Editing a minibinder against a DNA-directed RNA polymerase subunit

The target is a DNA-directed RNA polymerase subunit, or possibly one domain of it: MFFLYNLERRVTLHPSYFGKNMHELVTGKLLKDVEGTCTGSYYIISIMDTFDISEGRILPGSGLAEFTVGYRAVVWRPFKGETVDAVVVSVNQHGFFAEAGPLRIFVSTHLIPQDTKWDPNATPPQFTNNEDTTIEVGTHVRVKILGTRAEVGELWAIGSIKEDYLGTLQV

The starting design is a minibinder of 83 residues: DLLGRKYDTRQDFIDAIRQIVAELAKKGMFKGKADELAEFLIEKIGETRVKIYPDGSVEAPPISQNFMAILQIEFLVKMRKQQ

This is the structural model for those sequences.
Amino acid sequence: MFFLYNLERRVTLHPSYFGKNMHELVTGKLLKDVEGTCTGSYYIISIMDTFDISEGRILPGSGLAEFTVGYRAVVWRPFKGETVDAVVVSVNQHGFFAEAGPLRIFVSTHLIPQDTKWDPNATPPQFTNNEDTTIEVGTHVRVKILGTRAEVGELWAIGSIKEDYLGTLQV
Amino acid sequence: DLLGRKYDTRQDFIDAIRQIVAELAKKGMFKGKADELAEFLIEKIGETRVKIYPDGSVEAPPISQNFMAILQIEFLVKMRKQQ
Repeated sequence: MFFLYNLERRVTLHPSYFGKNMHELVTGKLLKDVEGTCTGSYYIISIMDTFDISEGRILPGSGLAEFTVGYRAVVWRPFKGETVDAVVVSVNQHGFFAEAGPLRIFVSTHLIPQDTKWDPNATPPQFTNNEDTTIEVGTHVRVKILGTRAEVGELWAIGSIKEDYLGTLQV
Repeated sequence: DLLGRKYDTRQDFIDAIRQIVAELAKKGMFKGKADELAEFLIEKIGETRVKIYPDGSVEAPPISQNFMAILQIEFLVKMRKQQ
């Protein structure tokens, strides 16, 4: 889901950049530092505006100027019960891993339809029902998010393909 | 849901994508990167999601908000790798 958050970040610039364009430089550095990043449980998509740029202070040791910047951003975060389209990146006897952009998703064998069996001897290794369903590296799948877990600088999910309208996608 | 129709020509499909991106830019999103985002979406959706008919028409599937968000994040990640 998309949300609009008020956020704050410390931004550093080299003192040689001090001048009449300081606000523009700080804003530009902020954009480079945060857009497309995961900040715990959500992704930052776009910065809408910036406000309350502090006065700079010189950091001991590095000599960089530090600014505290308030900003408002559009963010996206996965929610339990939502569906996402992902690409399978690895398969083993316990299930498969898929990626939806930077979001990593694990689908356990218990969350794969029962008719779709692990085949370690296929090339490449796969889950298959020997009909219209094959799950291997590169397969596009629709996955329901059952839960999310935030780690340092990462967000990953547990998903299911065991319901109607989930599973492998046809072009 | 976005798209989800048959377009008379490939250019009509491209124009629909550019209109979606223009609405994002109107809201202040992707400032300075809207054209690049449009090119990315045309490529990603056009390569994997459309059916091209012999008469030159293009059928595009409906695109959910979550799928669009994933493509926007992929674009941003790609842009960061180019820095």

The site centres on a largely nonpolar target surface that includes Y43, I45, W76 and P102, with acidic E35 and D85 at its margins. The binder covers it with helix 3 and a loop containing M29 and F30. Structures and binding effects here are all computational predictions, with no experimental measurements behind them. Every edit is made in the binder, and each design is built from and compared with the incumbent, the best design so far.

1. What happens with R to Y at position 49, in a loop, and F to E at position 67, in helix 3? The pair is predicted to strengthen binding greatly. Position 49 loses its salt bridge to target D85 but also escapes the like charge of target R142. E67 still rests against target D85, now acid beside acid. Binder K31 gains a hydrogen bond to the target's M48 backbone, while binder I70 loses contact with target W76. These mixed changes do not readily explain the gain. Both edits are carried forward.

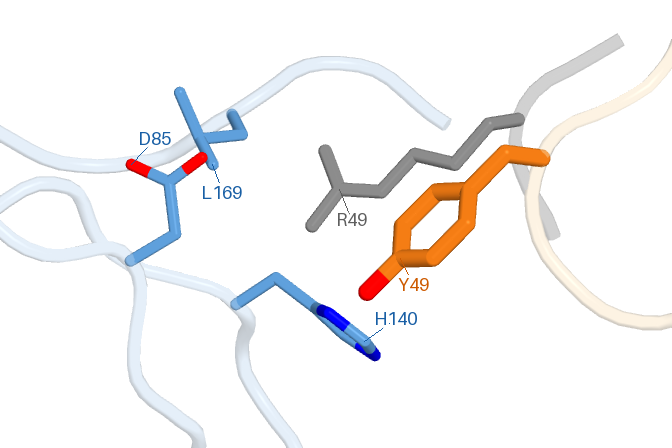
R to Y at position 49 with target D85, H140 and L169, showing the old side chain in gray, the new in orange and target residues in blue. Dashes in these pictures mark polar contacts in a single prediction; only those that persist from model to model count as bonds in the text.

2. How does the incumbent respond to G to L at position 28, Q to I at position 72 and E to D at position 74? Binding is predicted to weaken sharply. L28 settles against target S46, I72 only grazes target I45, and D74 keeps the contact with target G101. Binder M29 trades target S46 and V74 for T27, L31 and I47, and binder F30 leaves target I45. A side chain in place of glycine may displace this loop, though that edit is not isolated.

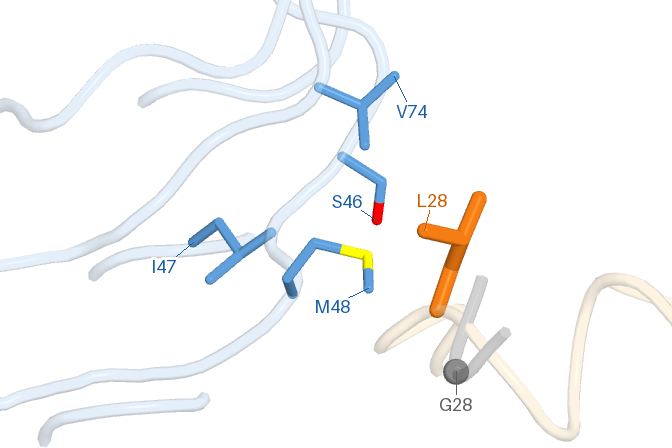
G to L at position 28, with target S46, I47, M48 and V74.

3. What comes of F to Y at position 30, E to D at position 67 and R to K at position 80? This design is predicted to be deleterious. Y30 loses the contact with target I45 and the backbone hydrogen bond to target S46. K80 still bonds to the target backbone at K32 but no longer at E35, perhaps because lysine lacks arginine's broad, forked tip. D67 gains a hydrogen bond to the target's D85 backbone, yet the gains apparently fail to offset the losses.

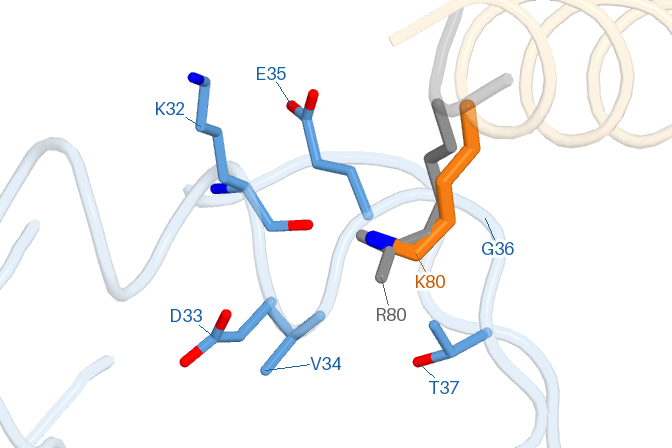
R to K at position 80, beside target residues K32 through T37.

4. What is the effect of G to N at position 32 with I to L at position 73? The edits are predicted to weaken binding greatly, and the binder cannot be placed reliably on the target. In the incumbent, loop residue G32 has no lasting contact, whereas I73 on helix 3 nestles among target Y43, I45, W76 and P102. Leucine's different branching may fit that pocket poorly, or the loop may need glycine's flexibility.

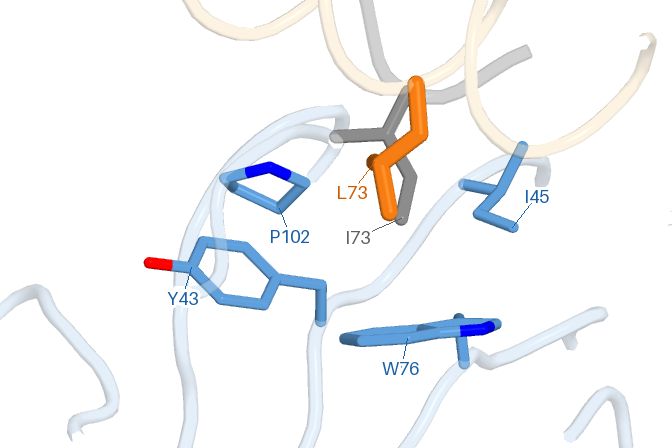
I to L at position 73, with target Y43, I45, W76 and P102.

5. How does F to P at position 30 fare alongside Q to F at position 65? The combination is predicted to be strongly deleterious, leaving the binding geometry uncertain. Binder Q65 only brushes target F2, but F30 lies against target I45 and bonds through its backbone to target S46. Proline removes the aromatic ring, lacks a backbone NH and constrains the loop, any of which could disturb that attachment.

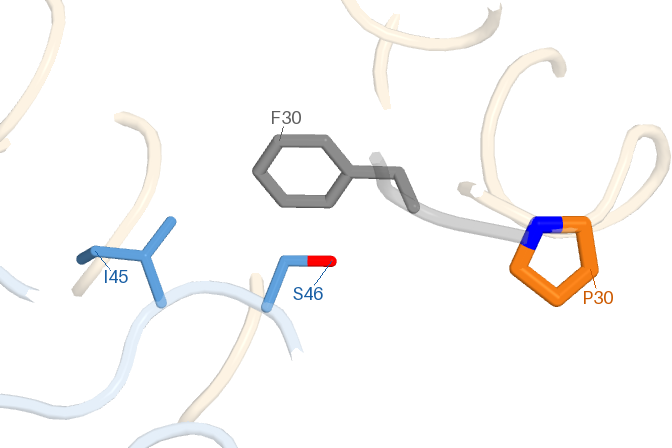
F to P at position 30, laid onto the earlier design's pose with target I45 and S46.

6. What follows from I to M at position 73 and L to G at position 76, both in helix 3? Much weaker binding is predicted, with no dependable arrangement of the complex. Both original residues touch target I45, and L76 also meets target G36. Methionine is more flexible than isoleucine, while glycine removes a side chain and tends to destabilize helices, so the pair plausibly erodes the binder's nonpolar face.

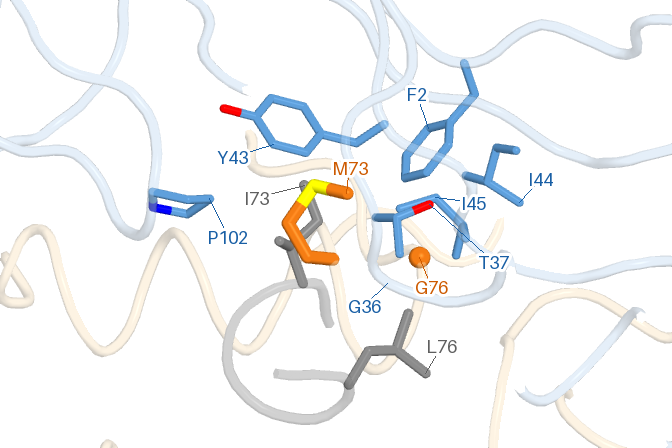
I to M at position 73 and L to G at position 76, overlaid on the earlier pose with target G36, Y43, I45 and P102.

7. Where do F to P at position 30, I to R at position 70 and M to V at position 79 lead? They are predicted to weaken binding severely, and the new contacts cannot be trusted. Binder I70 normally meets target V84 and A100, a nonpolar setting likely to disfavor arginine's charge. M79 has no steady contact. Proline again replaces F30 beside target I45 and S46, so arginine cannot take the blame alone.

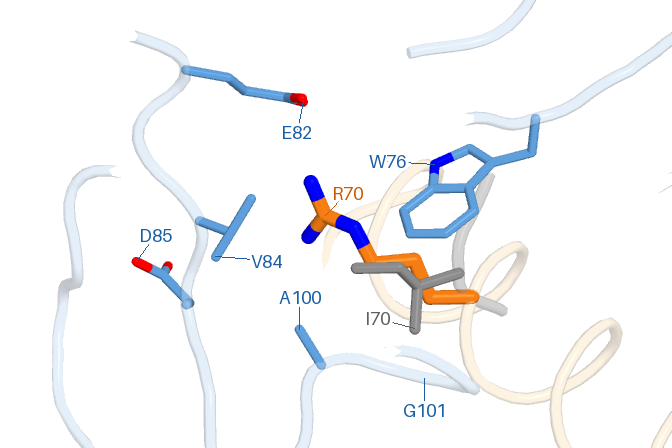
I to R at position 70, with target W76, V84, D85 and A100.

8. What about F to V at position 30, L to F at position 76 and R to V at position 80? The set is predicted to be highly deleterious, and no convincing complex emerges. Binder F30 and L76 share target I45, so shrinking one and enlarging the other may spoil their fit despite keeping both nonpolar. Valine's side chain also cannot reproduce R80's hydrogen bonds to the target backbone at K32 and E35.

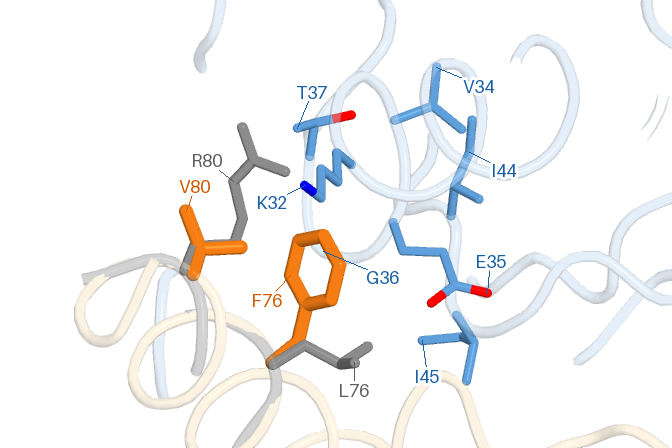
R to V at position 80 and L to F at position 76, overlaid on the earlier pose with target K32, E35, G36 and I45.

9. How do G to Q at position 28, E to M at position 67 and R to N at position 80 compare with the incumbent? Binding is predicted to weaken greatly, with the binder's placement unresolved. In the incumbent, G28 skims target S46 through M48, and E67 adjoins target D85. Methionine removes that like-charge pairing, but glutamine may crowd the loop, and asparagine may be too short to reach target K32 and E35 as R80 does.

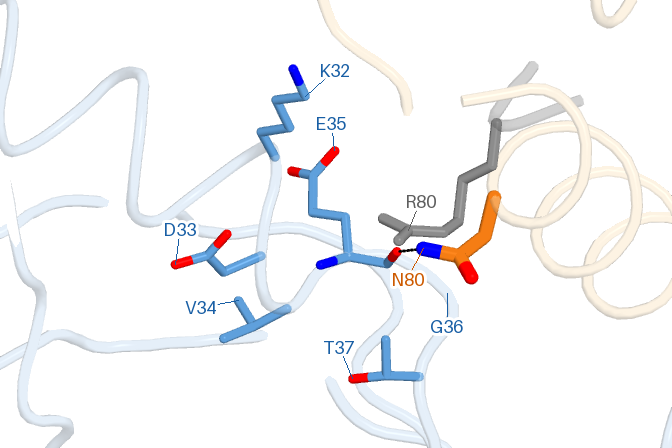
R to N at position 80, with target residues K32 through T37.

10. Does binding change with R to G at position 5, in strand 1, and M to E at position 79, in helix 3? It is predicted to weaken sharply, and the binder finds no reliable position. Neither original residue makes a steady target contact, so the contacts do not explain the result. An effect on the binder's own fold is one possibility.

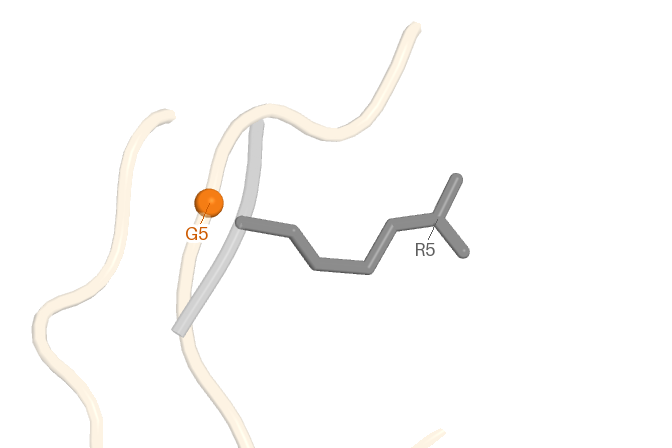
R to G at position 5, overlaid on the earlier pose, with no target residue near enough to draw.

11. What results from D to N at position 1, N to E at position 66 and L to S at position 76? A strongly deleterious effect is predicted, without a trustworthy bound structure. Binder D1 has no stable contact, but N66 hydrogen bonds to target W76 and the T83 backbone. Glutamate cannot donate a hydrogen bond as asparagine can, and small, polar serine probably replaces L76 poorly against target G36 and I45.

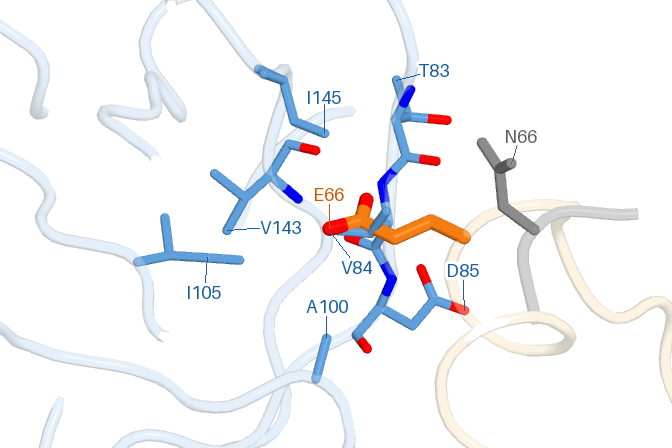
N to E at position 66, overlaid on the earlier pose with target T83, V84, D85 and A100.

12. What do K to L at position 27 and G to Y at position 28 do? Together they are predicted to weaken binding greatly, leaving the new interface undefined. The original residues, where helix 1 gives way to the loop, make only glancing contact around target M48. As with leucine and glutamine at position 28, the loop may tolerate a side chain poorly, although each of these comes with other edits.

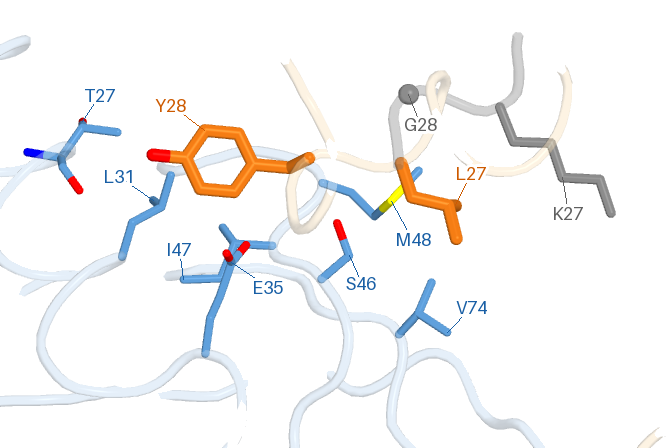
G to Y at position 28 and K to L at position 27, overlaid on the earlier pose with target L31, S46, I47 and M48.

13. How does the design fare with E to L at position 74 and Q to W at position 83? These edits are predicted to be very deleterious, and where the binder sits becomes unclear. In the incumbent, E74 leans on target G101 and terminal Q83 lightly touches target K32. Polar side chains may suit these spots better than hydrophobic ones, but such sparse contacts offer little explanation.

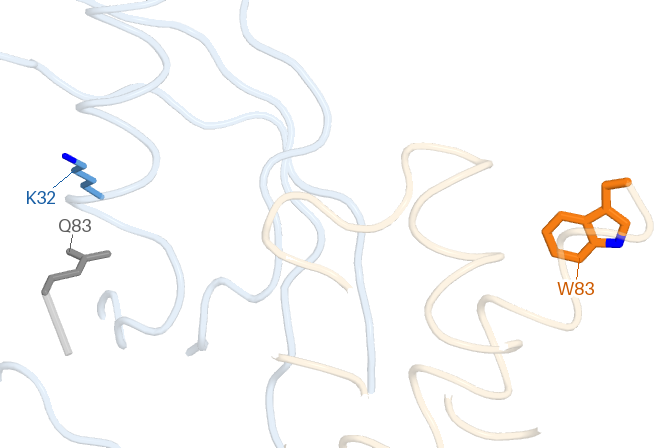
Q to W at position 83, overlaid on the earlier pose with target K32.

14. What happens with Q to E at position 65, E to Q at position 67 and M to K at position 79? This design is predicted to strengthen binding. Q67 stays against target D85, sheds the like charge and adds a hydrogen bond to its backbone. Position 65 still only brushes target F2, position 79 still lacks a steady contact, and binder K31 loses its bond to target M48. A neutral hydrogen-bonding partner for target D85 is a plausible source of the gain, though it is not tested alone. All three edits enter the incumbent.

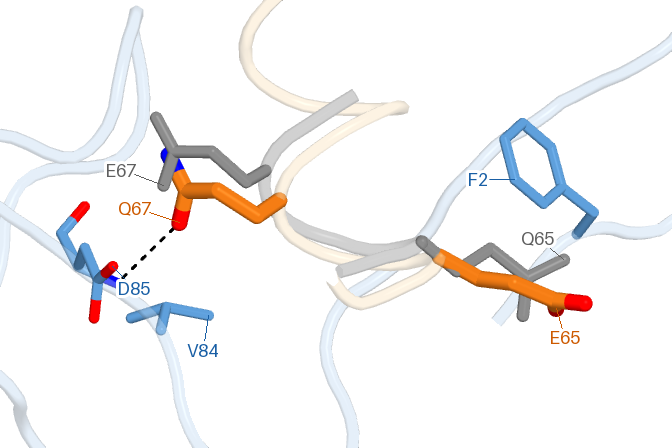
E to Q at position 67 and Q to E at position 65, with target F2, V84 and D85.

15. What is the effect of M to F at position 29, E to F at position 65 and Q to E at position 67? Binding is predicted to weaken severely, with no credible placement of the binder. Flexible M29 fits against target S46, M48 and V74, where a rigid ring may not. Position 65 has little contact to lose, while E67 would bring a negative charge back beside target D85.

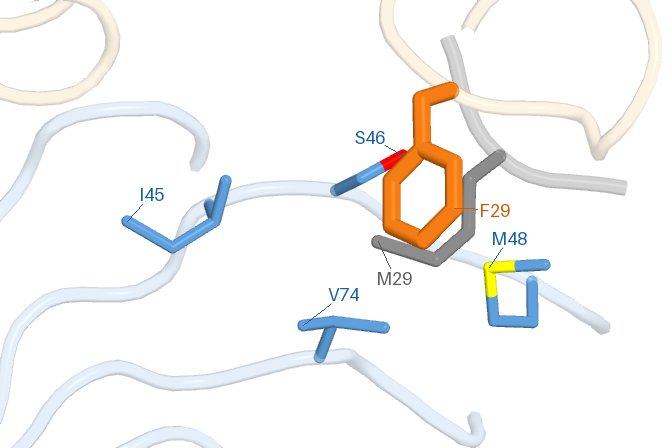
M to F at position 29, with target I45, S46, M48 and V74.

16. What comes of Y to R at position 49 and I to V at position 52? The pair is predicted to be beneficial. In this incumbent, Y49 hydrogen bonds to target D85, and arginine replaces that bond with a salt bridge. Position 52, in strand 2, has no steady contact before or after. Charge pairing may account for the gain, though V52 could contribute, and the result cautions against crediting the first design's improvement to arginine's removal. Both edits are kept.

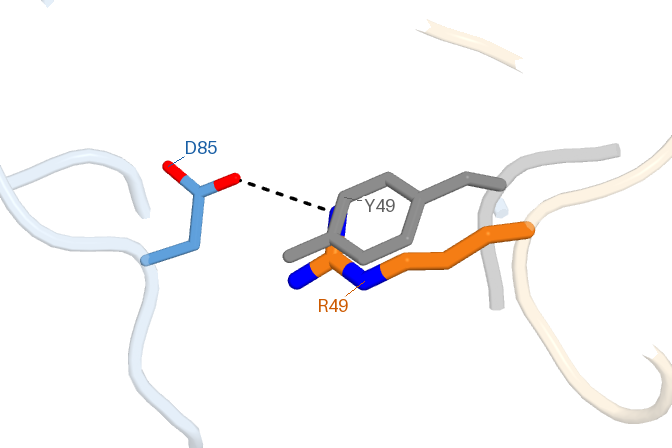
Y to R at position 49, with target D85.

17. How does the incumbent respond to G to F at position 28, A to N at position 69 and R to S at position 80? The edits are predicted to weaken binding greatly, and the complex is too uncertain to read. Binder A69 tucks against target F2 and W76, where larger, polar asparagine may fit badly. Serine probably cannot reach the target backbone at K32 and E35, and phenylalanine may crowd the loop near target S46 and M48.

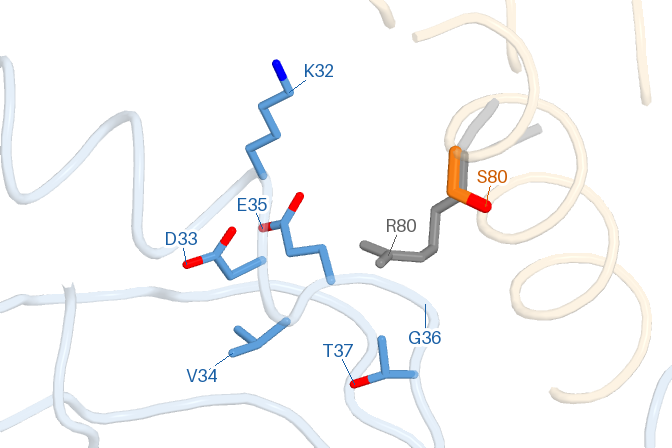
R to S at position 80, overlaid on the earlier pose with target residues K32 through T37.

The best overall is design 16, predicted to bind much more strongly than the start. Its net edits are I to V at position 52, Q to E at position 65, F to Q at position 67 and M to K at position 79, with position 49 back to arginine.

Its sequence is: DLLGRKYDTRQDFIDAIRQIVAELAKKGMFKGKADELAEFLIEKIGETRVKVYPDGSVEAPPISENQMAILQIEFLVKKRKQQ

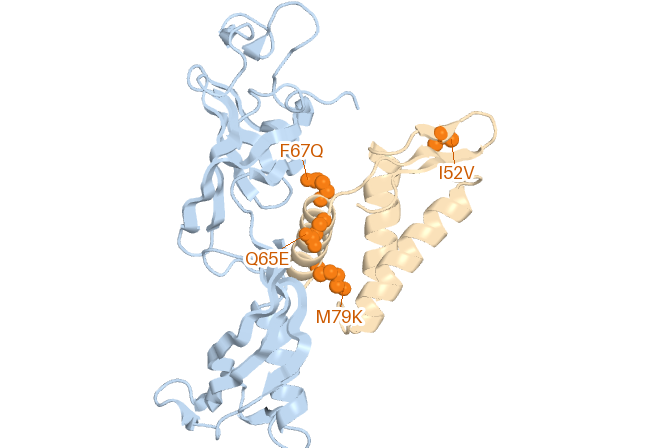
The whole final complex, with the target in pale blue, the binder in pale orange and side chains that differ from the start as orange spheres.

Against this target, the predictions favor a closely fitted nonpolar face on binder helix 3: small A69 against target F2 and W76, I70 against target W76, V84 and A100, I73 in the pocket around target Y43 and P102, and L76 over target G36 and I45. In the binder's loop, they favor glycine at 28, flexible methionine at 29 and phenylalanine at 30.

Around that core, they favor well-matched polar groups. Binder N66 bonds to target W76 and T83, binder E74 to target G101, and the long binder R80 to the target backbone at K32 and E35. Binder K33 pairs with target E35, while positive R49 and neutral Q67 together engage target D85.

The predictions disfavor designs that add bulk at position 28, replace F30, shorten R80, or put charge, polarity or new shapes into the nonpolar face, even through conservative edits. Because every design combines edits, each preference for a single position remains an inference.